The surface covered by the binder was built from target helices rich in aromatic residues and arginines, short strands mixing hydrophobic and acidic side chains, and several loops. It belonged to a cysteine-rich CPCC protein from Micromonosporaceae.

Target sequence: MGEATDKHEGPSAEELARRTEWFEQYAEALNVRSVVIEEGSGPHACPCCRHPTLDGRGQFEICFVCAWEDDGQDDEDADTVRGGPNGSMSLTDARHAYAERPVSLADARRAHAERQARWESRRRR

The starting design was a three-helix minibinder of 66 residues: PYEIAFKILDSLSKIGSYKEAEEAMELLQKNKDEIKKELSPEKAAEFIKKAEKSIEQKMILNIDNQ

Folding the sequences together gives this model.
């Protein structure tokens, strides 16, 4: 019991508890989103980088420019750390990180289209 | 409780390569029936749909990172 695992990092049980909480918050976030706009109505500005990359809002789409996963956060709750797909990062944190290393929309769009094309080719036979 | 859903969540949170995204998708697809047992049918359908979408996006983002 606890034989070879006397580490400074907590045991996996503690990490499991945090990830269980993430799952519960993720499921709850489907019901409590600050912004929800139907897919297909885009483009909408990503709340992190402000580029028009999202097909809806609050639909858990990942922005291909800044990698923020849109859980429906926006200015009103930007300081909240939800723990879900964005982990320990609040929207405010993500905005600061992006501002330090901004990316051209045109370059990101072209690169993402190329990645998508390669992915579709790979899954075909 | 939530054992399979947690495993999928753990896999999603650790995806940093195309191989890891493929593994997460396989785990999800293999366990859809168990997810439905762990969650209500409506919550399971929503979880699965969002997990599939998240994993596909990560596959695309990582296509060049094996």
């Amino acid at each position: 019991m606890g034989e070879a695992t006397d580490k400074h990092e907590g045991p996996s049980a503690e990490e499991l508890a945090r990830r269980t909480e993430w799952f519960e918050q993720y499921a709850e976030a489907l019901n409590v989103r600050s912004v929800v706009i139907e897919e297909g109505s885009g483009p909408h500005a990503c709340p992190c980088c402000r580029h028009p990359t999202l097909d809806g809002r609050g639909q858990f789409e990942i922005c291909f420019v800044c990698a923020w996963e849109d859980d429906g956060q926006d200015d009103e709750d930007a300081d909240t750390v939800r723990g879900g797909p964005n982990g320990s990062m609040s929207l405010t944190d993500a905005r600061h990180a992006y501002a330090e290393r901004p990316v051209s929309l045109a370059d990101a769009r072209r690169a993402h289209a190329e990645r998508q094309a390669r992915w579709e080719s790979r899954r075909r036979r | 409780p939530y054992e399979i859903a947690f495993k999928i969540l753990d896999s999603l949170s650790k995806i940093g390569s195309y191989k890891e995204a493929e593994e997460a998708m396989e785990l999800l697809q293999k366990n859809k029936d168990e997810i439905k047992k762990e969650l209500s049918p409506e919550k399971a359908a929503e979880f699965i749909k969002k997990a599939e979408k998240s994993i596909e996006q990560k596959m695309i983002l990582n296509i060049d990172n094996q």

All structures and binding effects here were computed, and would need confirming by experiment. Each mutant was made from, and compared with, the working design, meaning the best binder so far.

In the computational screen, M59Y with D64Y was predicted to weaken binding greatly. Binder M59, in helix 3, had only grazed target W119, while D64, in the tail, had formed a salt bridge with target R118. Tyrosine could not supply that charge, but the mutant gave no reliable structure to confirm the cause.

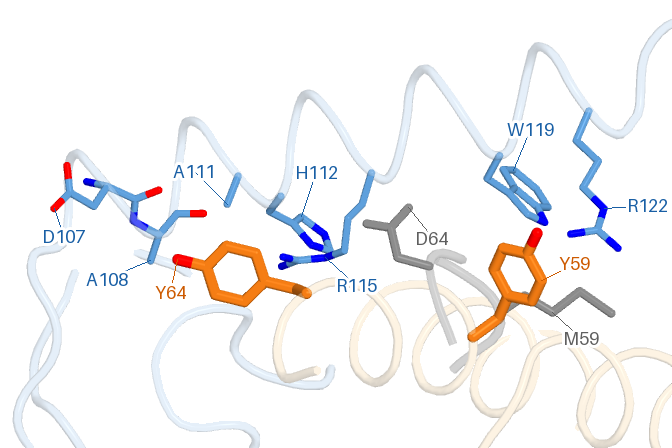
M59Y and D64Y overlaid on the starting pose, with old side chains gray, new ones orange and target residues, including R115, W119 and R122, blue. These views use one predicted model apiece and draw its polar contacts as dashes; the text follows the consensus of the predictions, so the two can differ.

As for K53R with Q57R in helix 3, predicted binding ended up worse. Binder R53 kept the salt bridge to target E39, and R57 made one to target E61. However, the original residues' hydrogen bonds to the target backbone at Q59, F60 and I62 disappeared, a loss the added charge pair apparently could not repay.

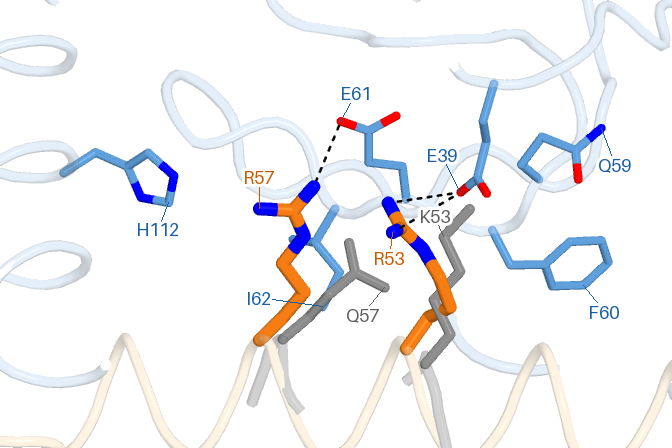
K53R and Q57R beside target E39 and Q59 to I62.

The Y18I and E46L mutant, modelled with the target, was seemingly a stronger binder and became the working design. In helix 2, I18 gave up the tyrosine's packing against target W119 and R122. In helix 3, L46 settled against target N31, where glutamate had only brushed target L30. Contacts also shifted elsewhere, so neither mutation could be credited alone.

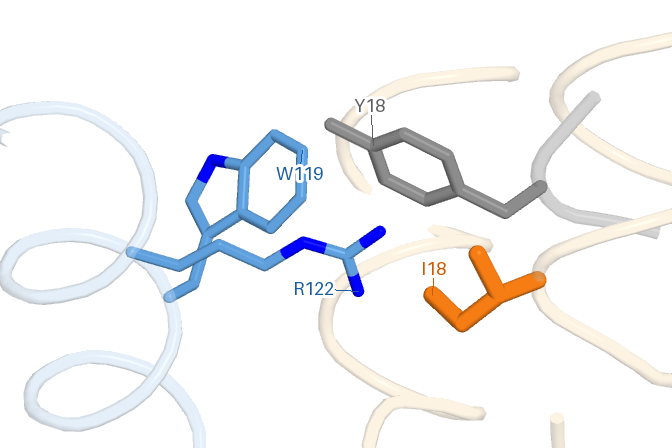
Y18I near target W119 and R122.

Pairing S13E with I63P led to a large loss of predicted affinity. Binder S13, in helix 1, had rested on target P85, and I63, in the tail, on target R115, R118 and W119. No dependable complex emerged, so an ill-placed charge or a tail constrained by proline remained conjecture.

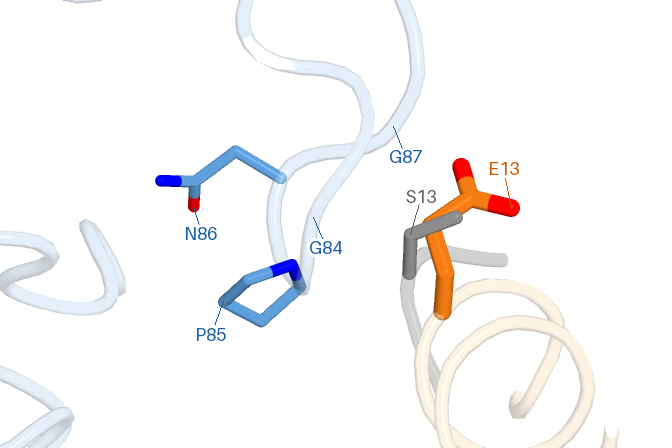
S13E beside the target loop from G84 to G87.

With K50F and I63V, predicted affinity rose, and both were kept. In helix 3, binder position 50 lost a salt bridge to target E69 and a hydrogen bond to the target backbone, but the new ring lay against target L30, V36, Q59 and F60, a largely hydrophobic patch that plausibly suited it. Binder V63 retained the isoleucine's packing and added a backbone hydrogen bond to target R122.

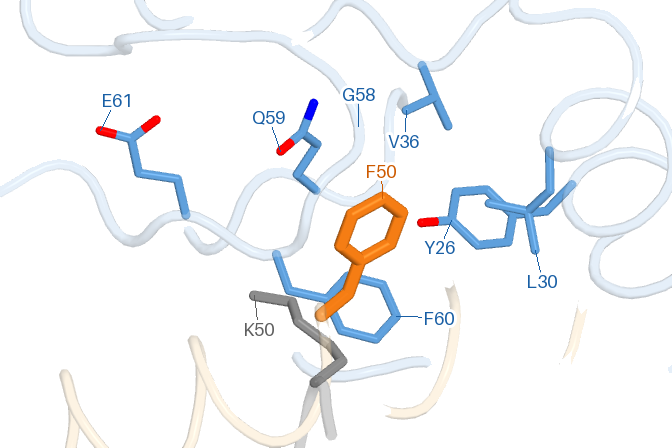
K50F among target L30, V36, Q59 and F60.

When the binder underwent K53L and M59Y, its complex was expected to form far less readily. Binder Y59 leaned on target W119, as methionine now did in the working design. Leucine at 53, however, surrendered a salt bridge to target E39, a hydrogen bond to Q59 and packing against E61, suggesting that this acidic patch preferred a positive partner.

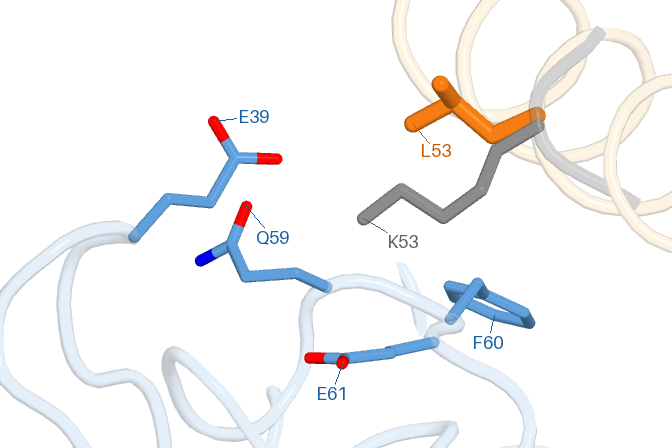
K53L near target E39, Q59 and E61.

The screen predicted that L9E with A51I would weaken binding sharply. Binder L9, in helix 1, had nestled among target W22, F23, F60 and G84, whereas glutamate kept only W22. Placing a carboxylate among aromatic rings probably carried a desolvation cost. Binder position 51, in helix 3, made little contact with either side chain.

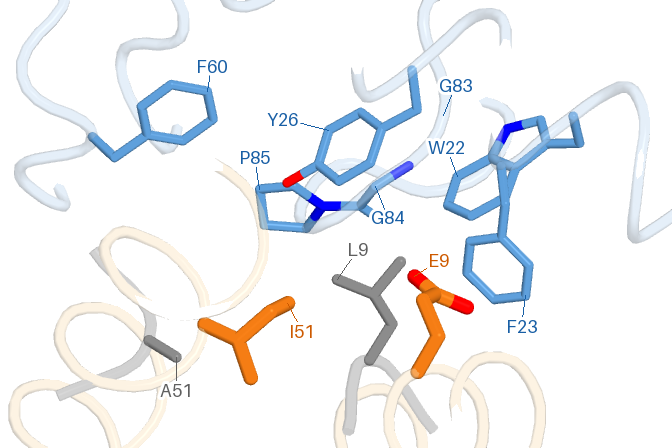
L9E and A51I with target W22, F23, Y26 and F60.

As for A5V with K58R, the binder ended up binding better in the model, and both were carried forward. In helix 1, V5 met target F23 as alanine had, but with more nonpolar surface to offer. In helix 3, R58 preserved the lysine's packing against target I62 and salt bridge to E69, adding a hydrogen bond to the target backbone at P85. Either change could have helped.

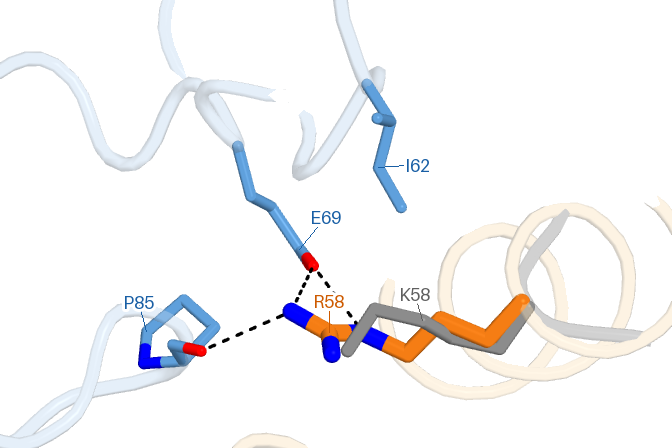
K58R with target I62, E69 and P85.

Modelled in complex, the F6Q and Q57N mutant appeared a much weaker binder. In helix 1, F6 had spanned target L16, R19, T20 and F23, while glutamine scarcely reached R19. Binder N57, one methylene shorter than glutamine, lost the hydrogen bonds to the target backbone at F60 and I62, presumably for lack of reach.

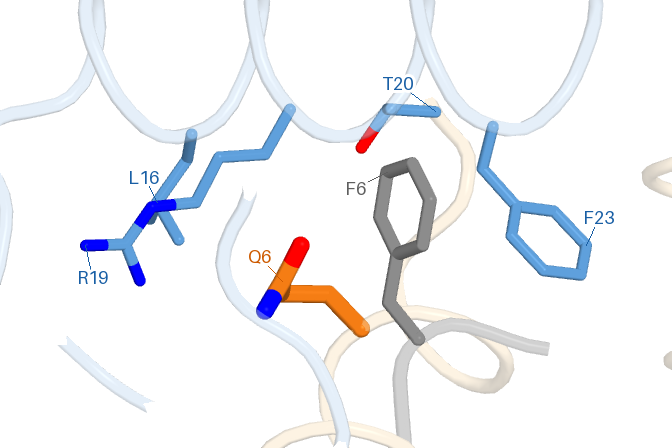
F6Q facing target L16, R19, T20 and F23.

Combining E42K with V63I gave roughly equal predicted affinity, so the working design stood. Binder position 42, in helix 3, went from skimming target N31 to having no lasting contact. Isoleucine at 63 kept the valine's interactions and added packing against target R122. This tolerance hinted that K50F had mattered more than I63V earlier, though neither was tested alone.

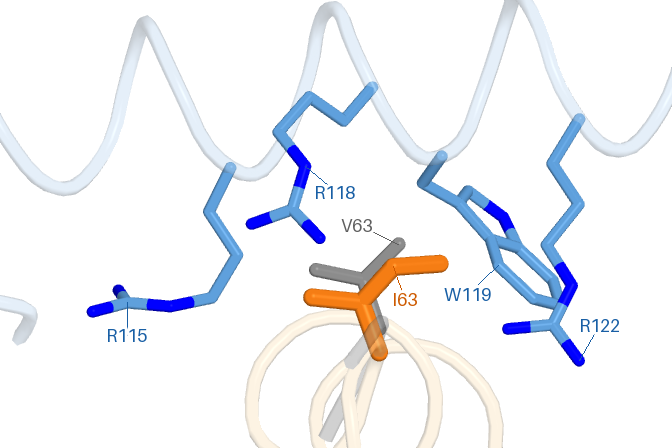
V63I against target R115, R118, W119 and R122.

With S13A and S54V, computed affinity fell steeply. Binder A13 still touched target P85, and V54, in helix 3, still touched target F60, but valine lacked the hydroxyl that had bonded to target E69. Binder R58 also lost its hydrogen bond to target P85, so a small polar network may have been disturbed.

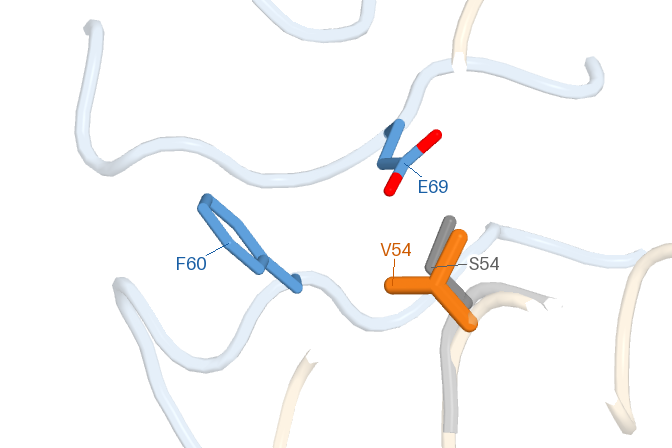
S54V beside target F60 and E69.

After S13Q and K43A, the complex was predicted to form less readily. Binder position 13 shifted from target P85 to G87. In helix 3, K43 had lain against target A27, which alanine hardly reached. The lysine's long hydrocarbon stem may have provided useful packing, although the shift at the loop could equally have been responsible.

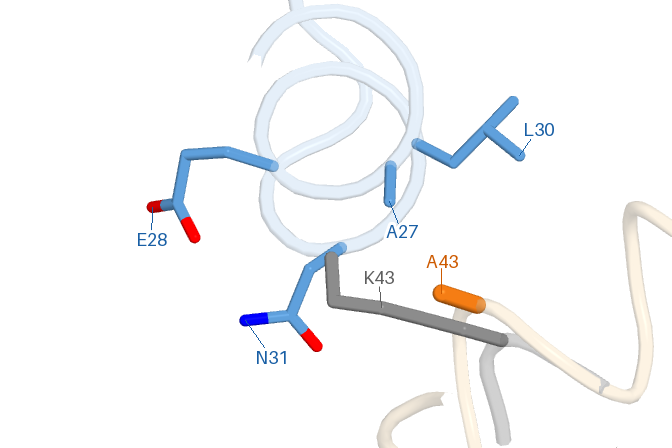
K43A near target A27, L30 and N31.

In the screen, K43H with S54K was predicted to weaken binding severely. Binder H43 lost the packing against target A27. K54 looked well connected, with a salt bridge to target E69 and a hydrogen bond to the target backbone at F60, yet binder L9 and D10 lost contacts elsewhere. A long side chain replacing serine may have unsettled the fit of helix 1.

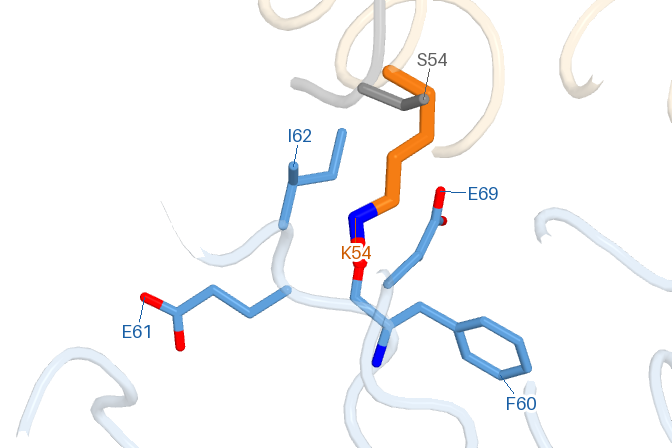
S54K among target F60, I62 and E69.

As for Y2R with F50I, modelled binding ended up far worse. Near the binder's N terminus, Y2 had covered target T20, F23 and E24, while arginine engaged only E24, albeit with a salt bridge. Binder I50 held target F60 but let go of L30 and Q59. Both mutations removed broad rings, probably at the expense of packing.

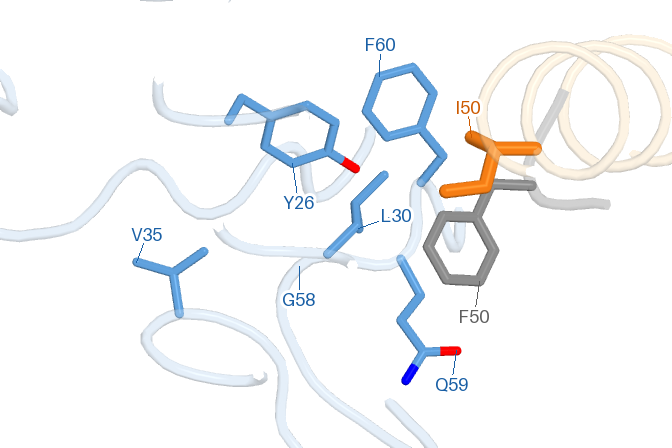
F50I with target L30, Q59 and F60.

The F6K and Q57L mutant, once modelled, seemed a far weaker binder. Its placement was too uncertain to interpret. Chemically, lysine put a charge where the binder's ring had met target L16, R19 and F23, and leucine's side chain could not hydrogen bond to the target strand.

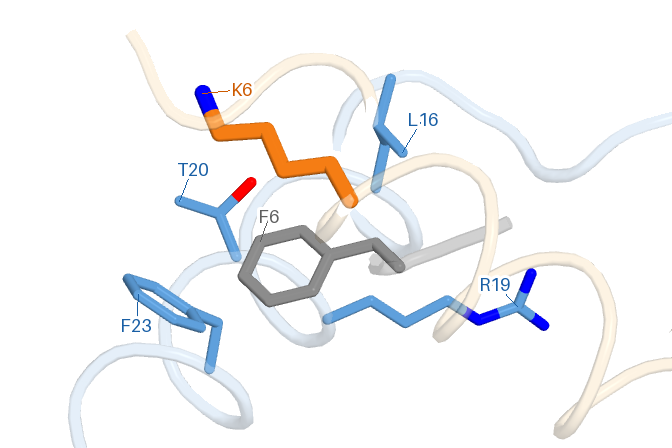
F6K near target L16, R19, T20 and F23.

V5A together with F50N brought a loss of predicted affinity. Binder A5 still met target F23, but N50 kept only target F60. Like isoleucine, asparagine apparently could not span the patch that phenylalanine had covered.

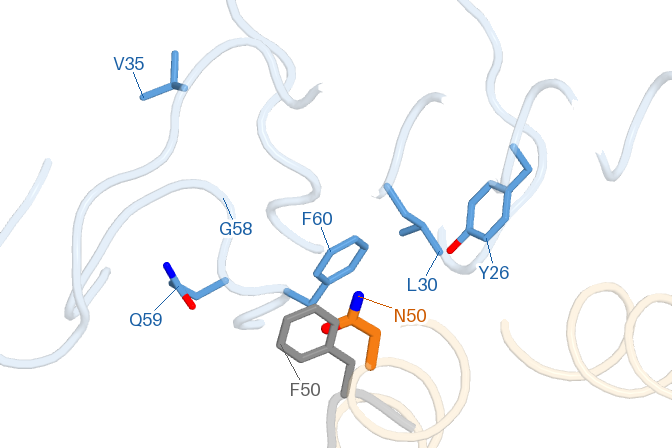
F50N beside target L30, Q59 and F60.

The best design overall thus carried A5V, Y18I, E46L, K50F, K58R and I63V. It was predicted to bind far better than the start, with a confidently modelled interface.

Final sequence: PYEIVFKILDSLSKIGSIKEAEEAMELLQKNKDEIKKELSPEKAALFIKFAEKSIEQRMILNVDNQ

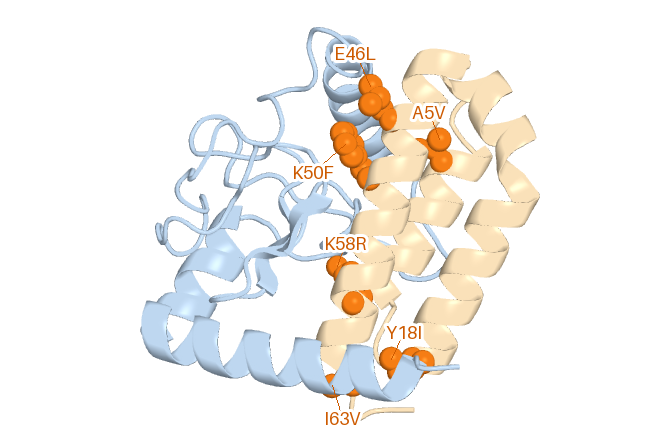
The final complex, with the target pale blue, the binder pale orange and side chains differing from the start as orange spheres.

Taken together, the predictions favored hydrophobic cover for target W22, F23, L30 and F60, supplied by binder aromatics at 2, 6, 47 and 50 and aliphatic side chains at 5, 9 and 46. Around the target's strands they favored precise polar partners from the binder: K53 for target E39, a small S54 and a long R58 for target E69, and Q57 for the backbone. In the binder's tail, either valine or isoleucine at 63 suited target W119 and its neighboring arginines, with an acidic D64 facing target R118.

Because mutations came in pairs, these preferences remained inferences. The predictions argued against charged or polar replacements at binder positions 2, 6 and 9, removing the ring at 50, enlarging 54, putting proline in the tail, and giving up the hydrogen bonds of Q57, even for a new salt bridge.